The target is the bacterial cytochrome C biogenesis protein CcdA.

Target sequence: MEYLLVITTCSSQKEAEAIVDKVLQARLIACANIIPAVQSFFHWKGEISHEQEVVVLMKTQKKHLDELVEWIQVNHSYQVPEIIAIPIVGGNTDYLNWVKEETT

Starting binder sequence: NIDGIPAATFERILEIGVEFYMDARKKNGPERARELRRRVIERHIREALGDRGTEERVRRLLDLAMAILEERTAAVLAAQ

Backbone model:
Amino acid sequence: MEYLLVITTCSSQKEAEAIVDKVLQARLIACANIIPAVQSFFHWKGEISHEQEVVVLMKTQKKHLDELVEWIQVNHSYQVPEIIAIPIVGGNTDYLNWVKEETT
Amino acid sequence: NIDGIPAATFERILEIGVEFYMDARKKNGPERARELRRRVIERHIREALGDRGTEERVRRLLDLAMAILEERTAAVLAAQ
């Protein structure tokens, strides 16, 4: 069983909450954490830009990744949103079993 | 049952398809939204069929679902 931490970055708290609500309702994630008020620094059109953004951490099974990305993308205000996944290599088995149960 | 999927399950898949399309069309336009929806619906059909999901059965159910969704989303848009 493979579990993922999926990360997306949004322009606002309201956007982050709307995306989280959609993907929770679809059972594509078990839970999300929203980290408000991050400073993002990035290359853009040959310069270094910065913006205040919101980070969303989501826990799910790998089998849901492709659809989760599609739902986030279509509900995201950015044309090319950051949506990346990191494998969860292990952890509390009862917690991970709960992630599986809630995304079945 | 609709070709091996409980009717309630198939109805839930159709509801997902309506919601996904309405969200996707706002950003991507109707043609691209239909393409993306087809992928989402196919995934749900395969999951619901499990080992019973021959390619022929998946195709039949997918074609049926896409036809129903065209009518339903047209009705939703007309009501707005």

All structures and outcomes here are computed predictions, and no binding was measured.

The first mutant is F20Y+R39K+R43M. Binder Phe20, in helix 1, rests against target Glu70, Trp71 and Val74, while Arg39 and Arg43, in helix 2, form salt bridges with Glu70. Predicted affinity falls sharply, and the starting design remains the reference. The model cannot place this mutant reliably, perhaps because both bridges are disturbed and a hydroxyl enters a largely nonpolar contact.

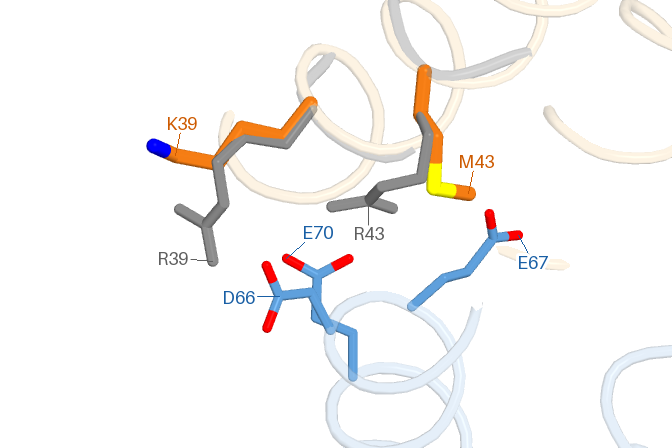
R43M and R39K overlaid on the reference pose near target Asp66, Glu67 and Glu70, with old side chains gray, new ones orange and target residues blue. In every panel, a dashed line is a polar contact in that particular model; some don't hold up in repeat predictions, and the text doesn't count them.

H44R replaces a helix 2 histidine that lies against target Glu67 and hydrogen-bonds to it. The model predicts much tighter binding, and this mutant becomes the reference. Arg44 forms a salt bridge with Glu67 and a hydrogen bond to the target's Ala26 backbone, while binder Ile16 gains contact with Ala26. Arginine's length and charge probably let it serve both sites at once.

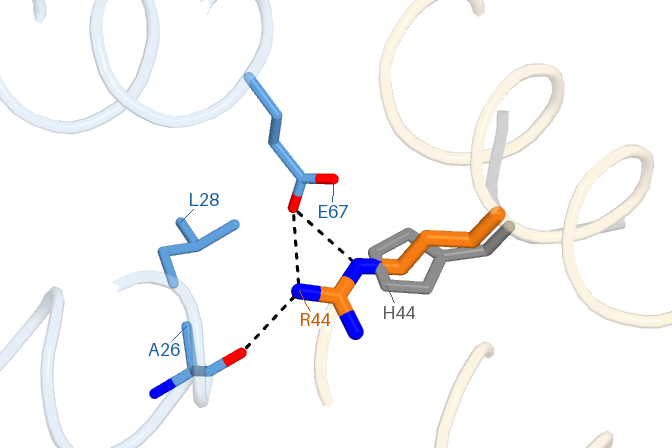
H44R with target Ala26, Leu28 and Glu67.

In D23S+E47L+T73N, binder Asp23 starts out paired with target Lys22 and hydrogen-bonded to Asn75, Glu47 pairs with target Lys63, and Thr73, in helix 3, has no lasting contact. The combination is a predicted gain for binding and is carried forward. Ser23 keeps the Asn75 hydrogen bond, and Leu47 only grazes target Lys63 and His64. Both lysine salt bridges disappear, as does that between binder Arg43 and target Glu70, so the contacts do not explain the gain.

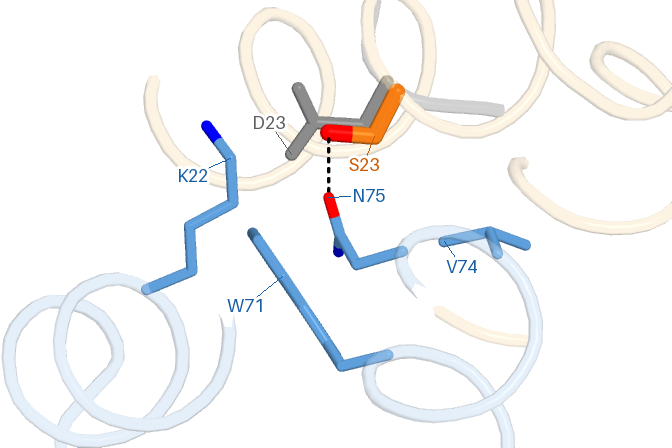
D23S with target Lys22, Trp71, Val74 and Asn75.

R39Y+R43Y+L47F puts aromatic rings along helix 2, where Arg39 pairs with target Glu70, Arg43 hydrogen-bonds to the target's Lys63 backbone and Leu47 lies at the margin. Modelled binding moves far below the reference, with no dependable placement. Bulky neutral rings probably suit this acidic stretch of the target poorly.

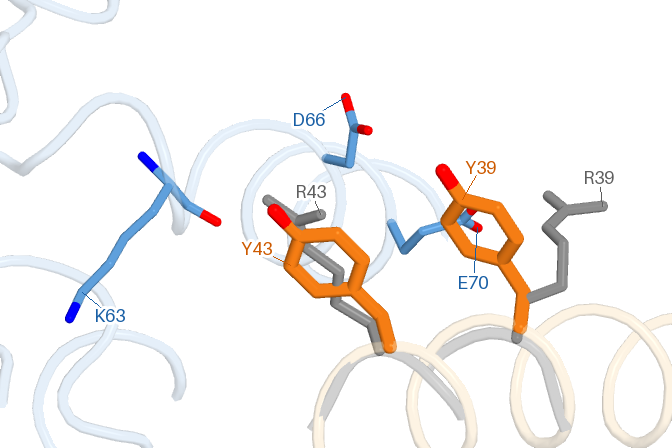
R43Y and R39Y overlaid on the reference pose near target Lys63, Asp66 and Glu70.

R25H+A33G+G53A changes residues in helix 1, helix 2 and a loop, none in steady contact with the target. The predicted interface is plausibly more stable, and this mutant becomes the reference. The new residues make no steady contacts either. However, binder Ser23 now meets target Val74, and Arg43 gains contacts with target His64 and Glu67, while Ile16 leaves target Ala26. An indirect adjustment of the helices may be responsible.

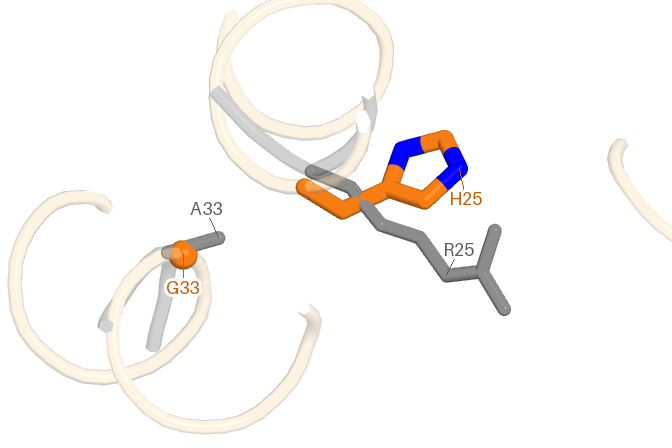
R25H and A33G, with no target residue close enough to be drawn.

S23E+R43V+L47M alters Ser23, which touches target Val74 and Asn75, the peripheral Leu47, and Arg43, which now hydrogen-bonds to target His64 and the Lys63 backbone and pairs with Glu67. This binder is expected to bind much less tightly than the reference, and its position is unresolved. Valine cannot reproduce arginine's polar contacts, and glutamate may crowd the serine site.

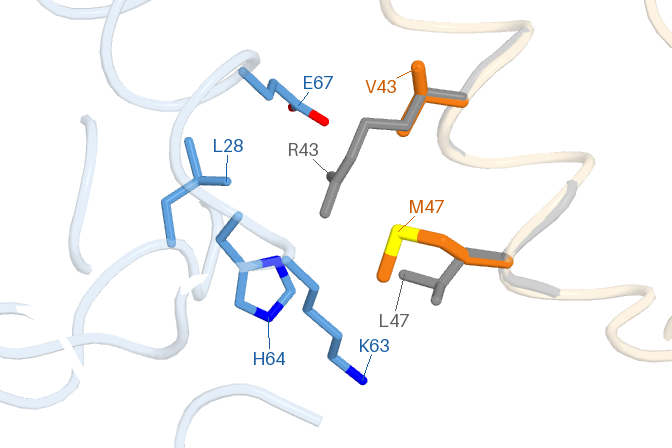
R43V and L47M overlaid on the reference pose near target Leu28, Lys63, His64 and Glu67.

L36Y+R39Q+R43Q replaces the arginines paired with target Glu70 and Glu67, along with Leu36, which brushes target Glu70 and Val74. Predicted affinity drops steeply. Tyr36 has no steady partner, Gln39 scarcely reaches Glu70, and Gln43 hydrogen-bonds to Glu70 and the Glu67 backbone. Neutral hydrogen bonds appear to be a poor substitute for the salt bridges, although the edits are not separated.

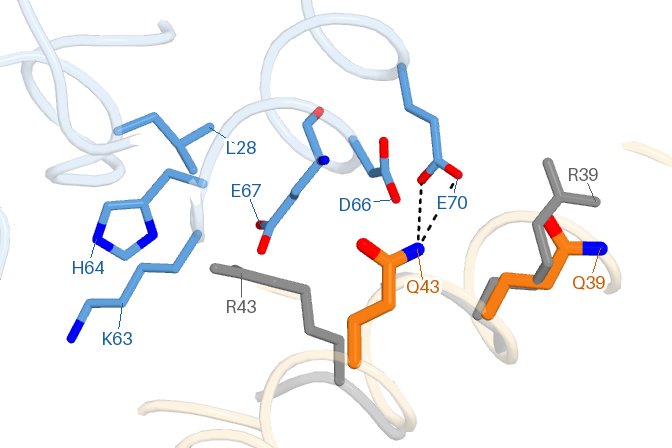
R43Q and R39Q with target residues including Lys63, His64, Glu67 and Glu70.

L36V+R39Q+R44Q shortens the marginal Leu36 and replaces Arg39, the partner of target Glu70, and Arg44, which links target Glu67 and Ala26. The model gives far looser binding and no trustworthy arrangement. Arg43 alone seems insufficient, possibly because too little positive charge now faces the glutamates.

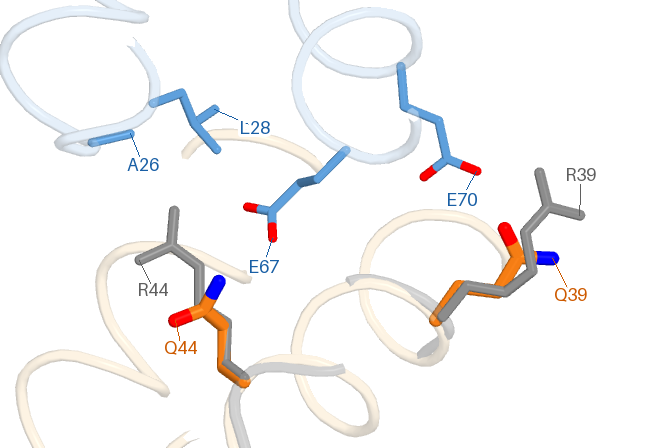
R44Q and R39Q overlaid on the reference pose near target Ala26, Leu28, Glu67 and Glu70.

I16V+S23V+R43A edits Ile16, which lies on target Trp71, Ser23, which hydrogen-bonds to target Asn75, and Arg43, which engages target Lys63, His64 and Glu67. The result is a large predicted loss, with the docking left uncertain. Removing the serine hydroxyl and the arginine side chain probably costs polar anchors on both helices.

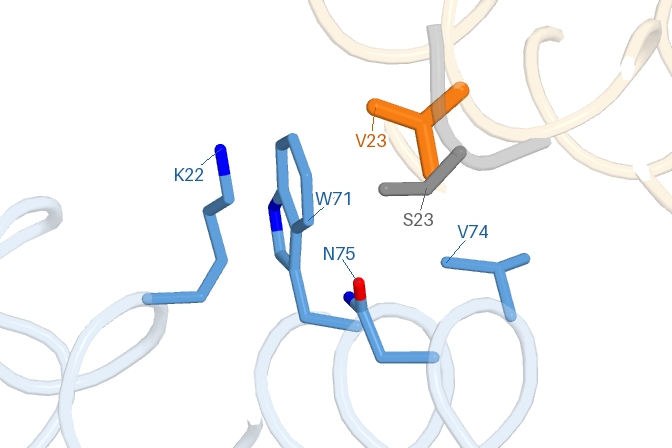
S23V with target Lys22, Trp71, Val74 and Asn75.

F20L+A24F+R43W changes Phe20 and Ala24, which both touch target Val74, and the Arg43 paired with target Glu67. Computed binding moves sharply downward, and no reliable complex emerges. Leucine may cover target Trp71 less well, a ring may not fit the alanine's space, and tryptophan lacks arginine's charge.

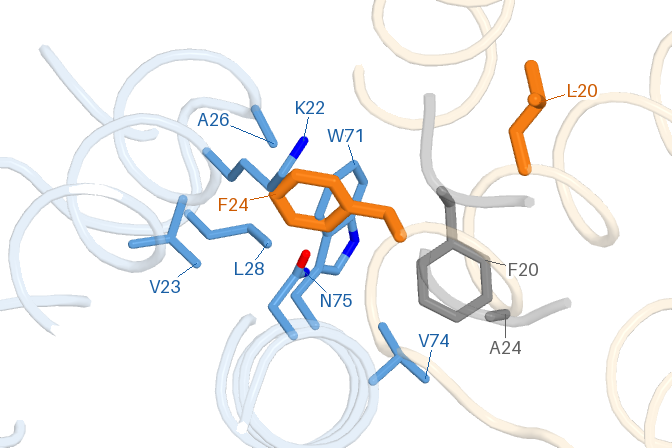
F20L and A24F overlaid on the reference pose near target residues including Trp71, Val74 and Asn75.

In I16L+N28H+R44K, the original Ile16 touches target Trp71, Asn28 skims target Val74, and Arg44 links target Glu67 and Ala26. The modelled interface is plausibly much less stable. Leu16 adds contact with Ala26, His28 hydrogen-bonds to target Gln73, and Lys44 retains the Glu67 salt bridge. However, the hydrogen bond to the Ala26 backbone is lost, as are those from binder Arg43 to target Lys63 and His64. This suggests that position 44 needs arginine's hydrogen-bonding reach as well as its charge.

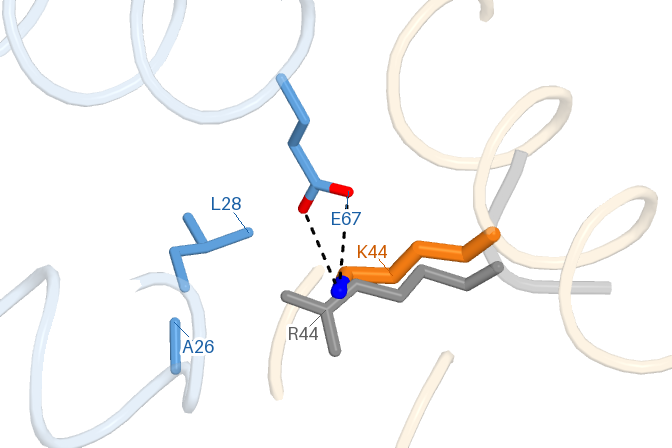
R44K with target Ala26, Leu28 and Glu67.

K27E reverses the charge of a helix 1 lysine that touches target Val74 and hydrogen-bonds to the backbone of target Gln73, His76 and Tyr78. The mutant is predicted to bind much less tightly. Glu27 still touches Val74 but loses those hydrogen bonds, and binder Arg44 no longer lies snugly against target Glu67. Lysine probably caps the end of the target helix by donating to backbone carbonyls, which a carboxylate cannot do.

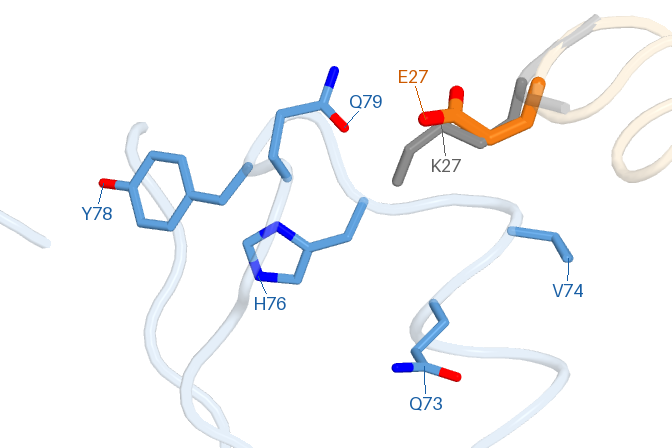
K27E with target Gln73, Val74, His76, Tyr78 and Gln79.

R12M+E19D+R43W replaces Arg12, which hydrogen-bonds to the target's Gln25 backbone, Glu19, which pairs with target Lys22 and touches Trp71, and Arg43, the partner of target Glu67. Expected affinity falls greatly, and the binder has no well-defined position. The loss of both arginines may contribute, as may aspartate's shorter reach.

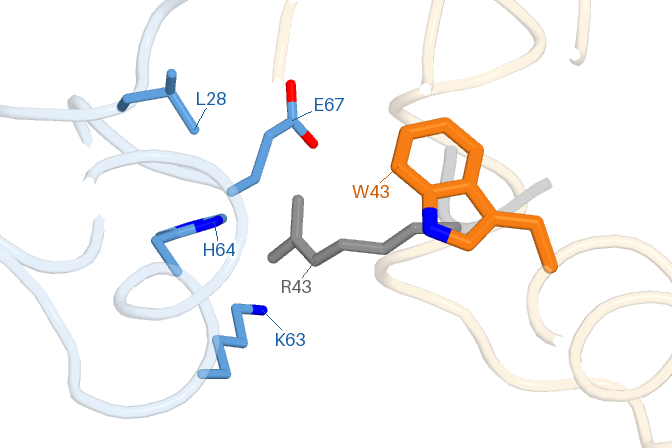
R43W overlaid on the reference pose near target Leu28, Lys63, His64 and Glu67.

N28A+L36I+V40A changes Asn28 and Leu36, both in slight contact with target Val74, and Val40, which rests on target Glu67. The prediction is much looser binding, without a credible placement. Alanine at position 40 may leave a gap, but these modest contacts do not readily explain so large an effect.

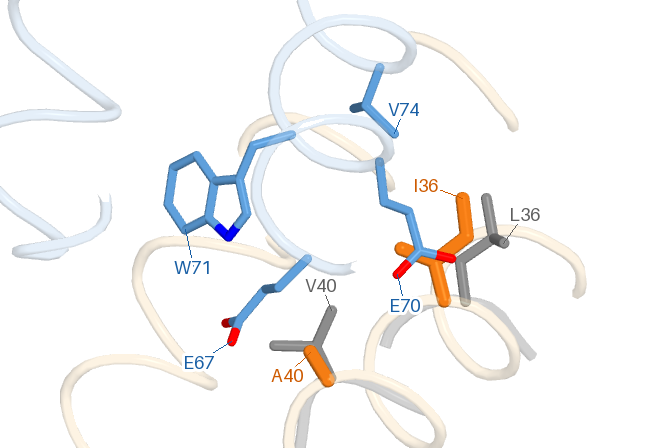
L36I and V40A with target Glu67, Glu70, Trp71 and Val74.

L36E puts a charge in place of the leucine bordering target Glu70 and Val74. It is a predicted loss for binding, of moderate size. Glu36 makes the same faint contacts, so the cost may come from repulsion by Glu70.

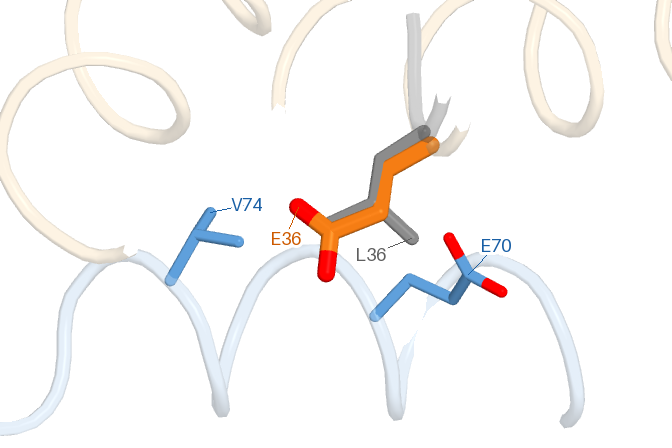
L36E with target Glu70 and Val74.

E19Y+F20H+R43A replaces Glu19, paired with target Lys22, Phe20, which covers target Trp71 and Val74, and Arg43, paired with target Glu67. Modelled binding moves far downward, leaving the orientation in doubt. Losing both salt bridges while making the central ring polar is a likely cause.

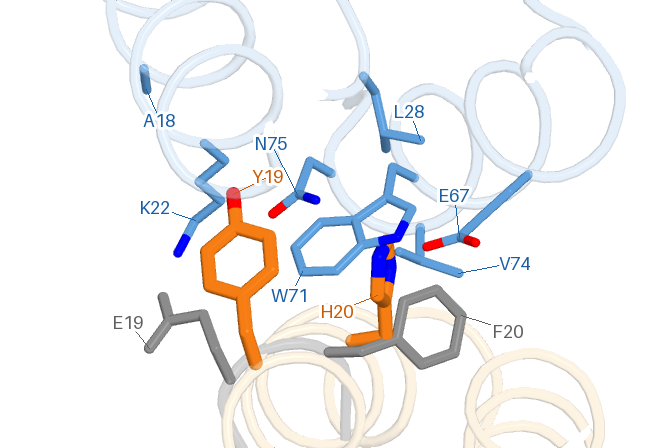
F20H and E19Y overlaid on the reference pose near target residues including Lys22, Trp71 and Val74.

S23I+R43K+R44E changes Ser23, bonded to target Asn75, and both arginines that pair with target Glu67. The computed interface is plausibly far less stable, and the model settles on no clear geometry. Glu44 would probably repel Glu67, isoleucine lacks serine's hydroxyl, and lysine offers fewer hydrogen bonds than arginine.

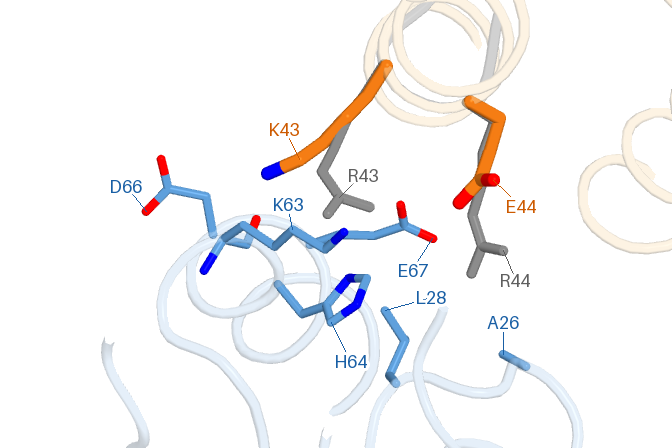
R43K and R44E overlaid on the reference pose near target residues including Ala26, Lys63, His64 and Glu67.

The best design overall carries D23S+R25H+A33G+H44R+E47L+G53A+T73N. It is predicted to bind much more tightly than the starting design, and the model is confident of its interface.

Final binder sequence: NIDGIPAATFERILEIGVEFYMSAHKKNGPERGRELRRRVIERRIRLALGDRATEERVRRLLDLAMAILEERNAAVLAAQ

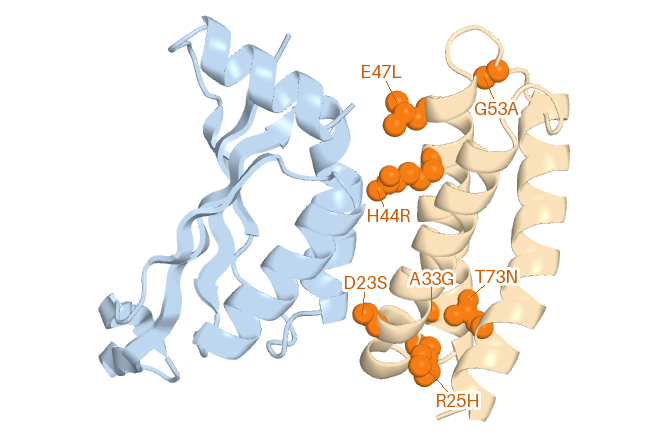
The final complex, with the target pale blue, the binder pale orange and side chains that differ from the start shown as orange spheres.

The predictions favor a binder whose helix 1 lays nonpolar side chains, Ile16, Phe20 and Ala24, over target Trp71 and Val74. Polar residues surround this patch: Arg12 reaches the target's Gln25 backbone, Glu19 pairs with target Lys22, a small Ser23 bonds to target Asn75, and Lys27 donates to the backbone of target Gln73, His76 and Tyr78. On helix 2, the model prefers arginines at 39, 43 and 44 facing target Glu70 and Glu67, with Val40 against Glu67.

Single edits give the clearest evidence, favoring arginine over histidine at binder position 44 and disfavoring glutamate at 27 and 36. The other preferences rest on contacts and combined edits. Every mutant that replaces Phe20, Arg39 or Arg43 is predicted to bind far more weakly, though none isolates those residues. The predictions therefore favor keeping the central phenylalanine and the backbone hydrogen bonds, and avoiding neutral or acidic replacements for the arginines opposite the target's glutamates.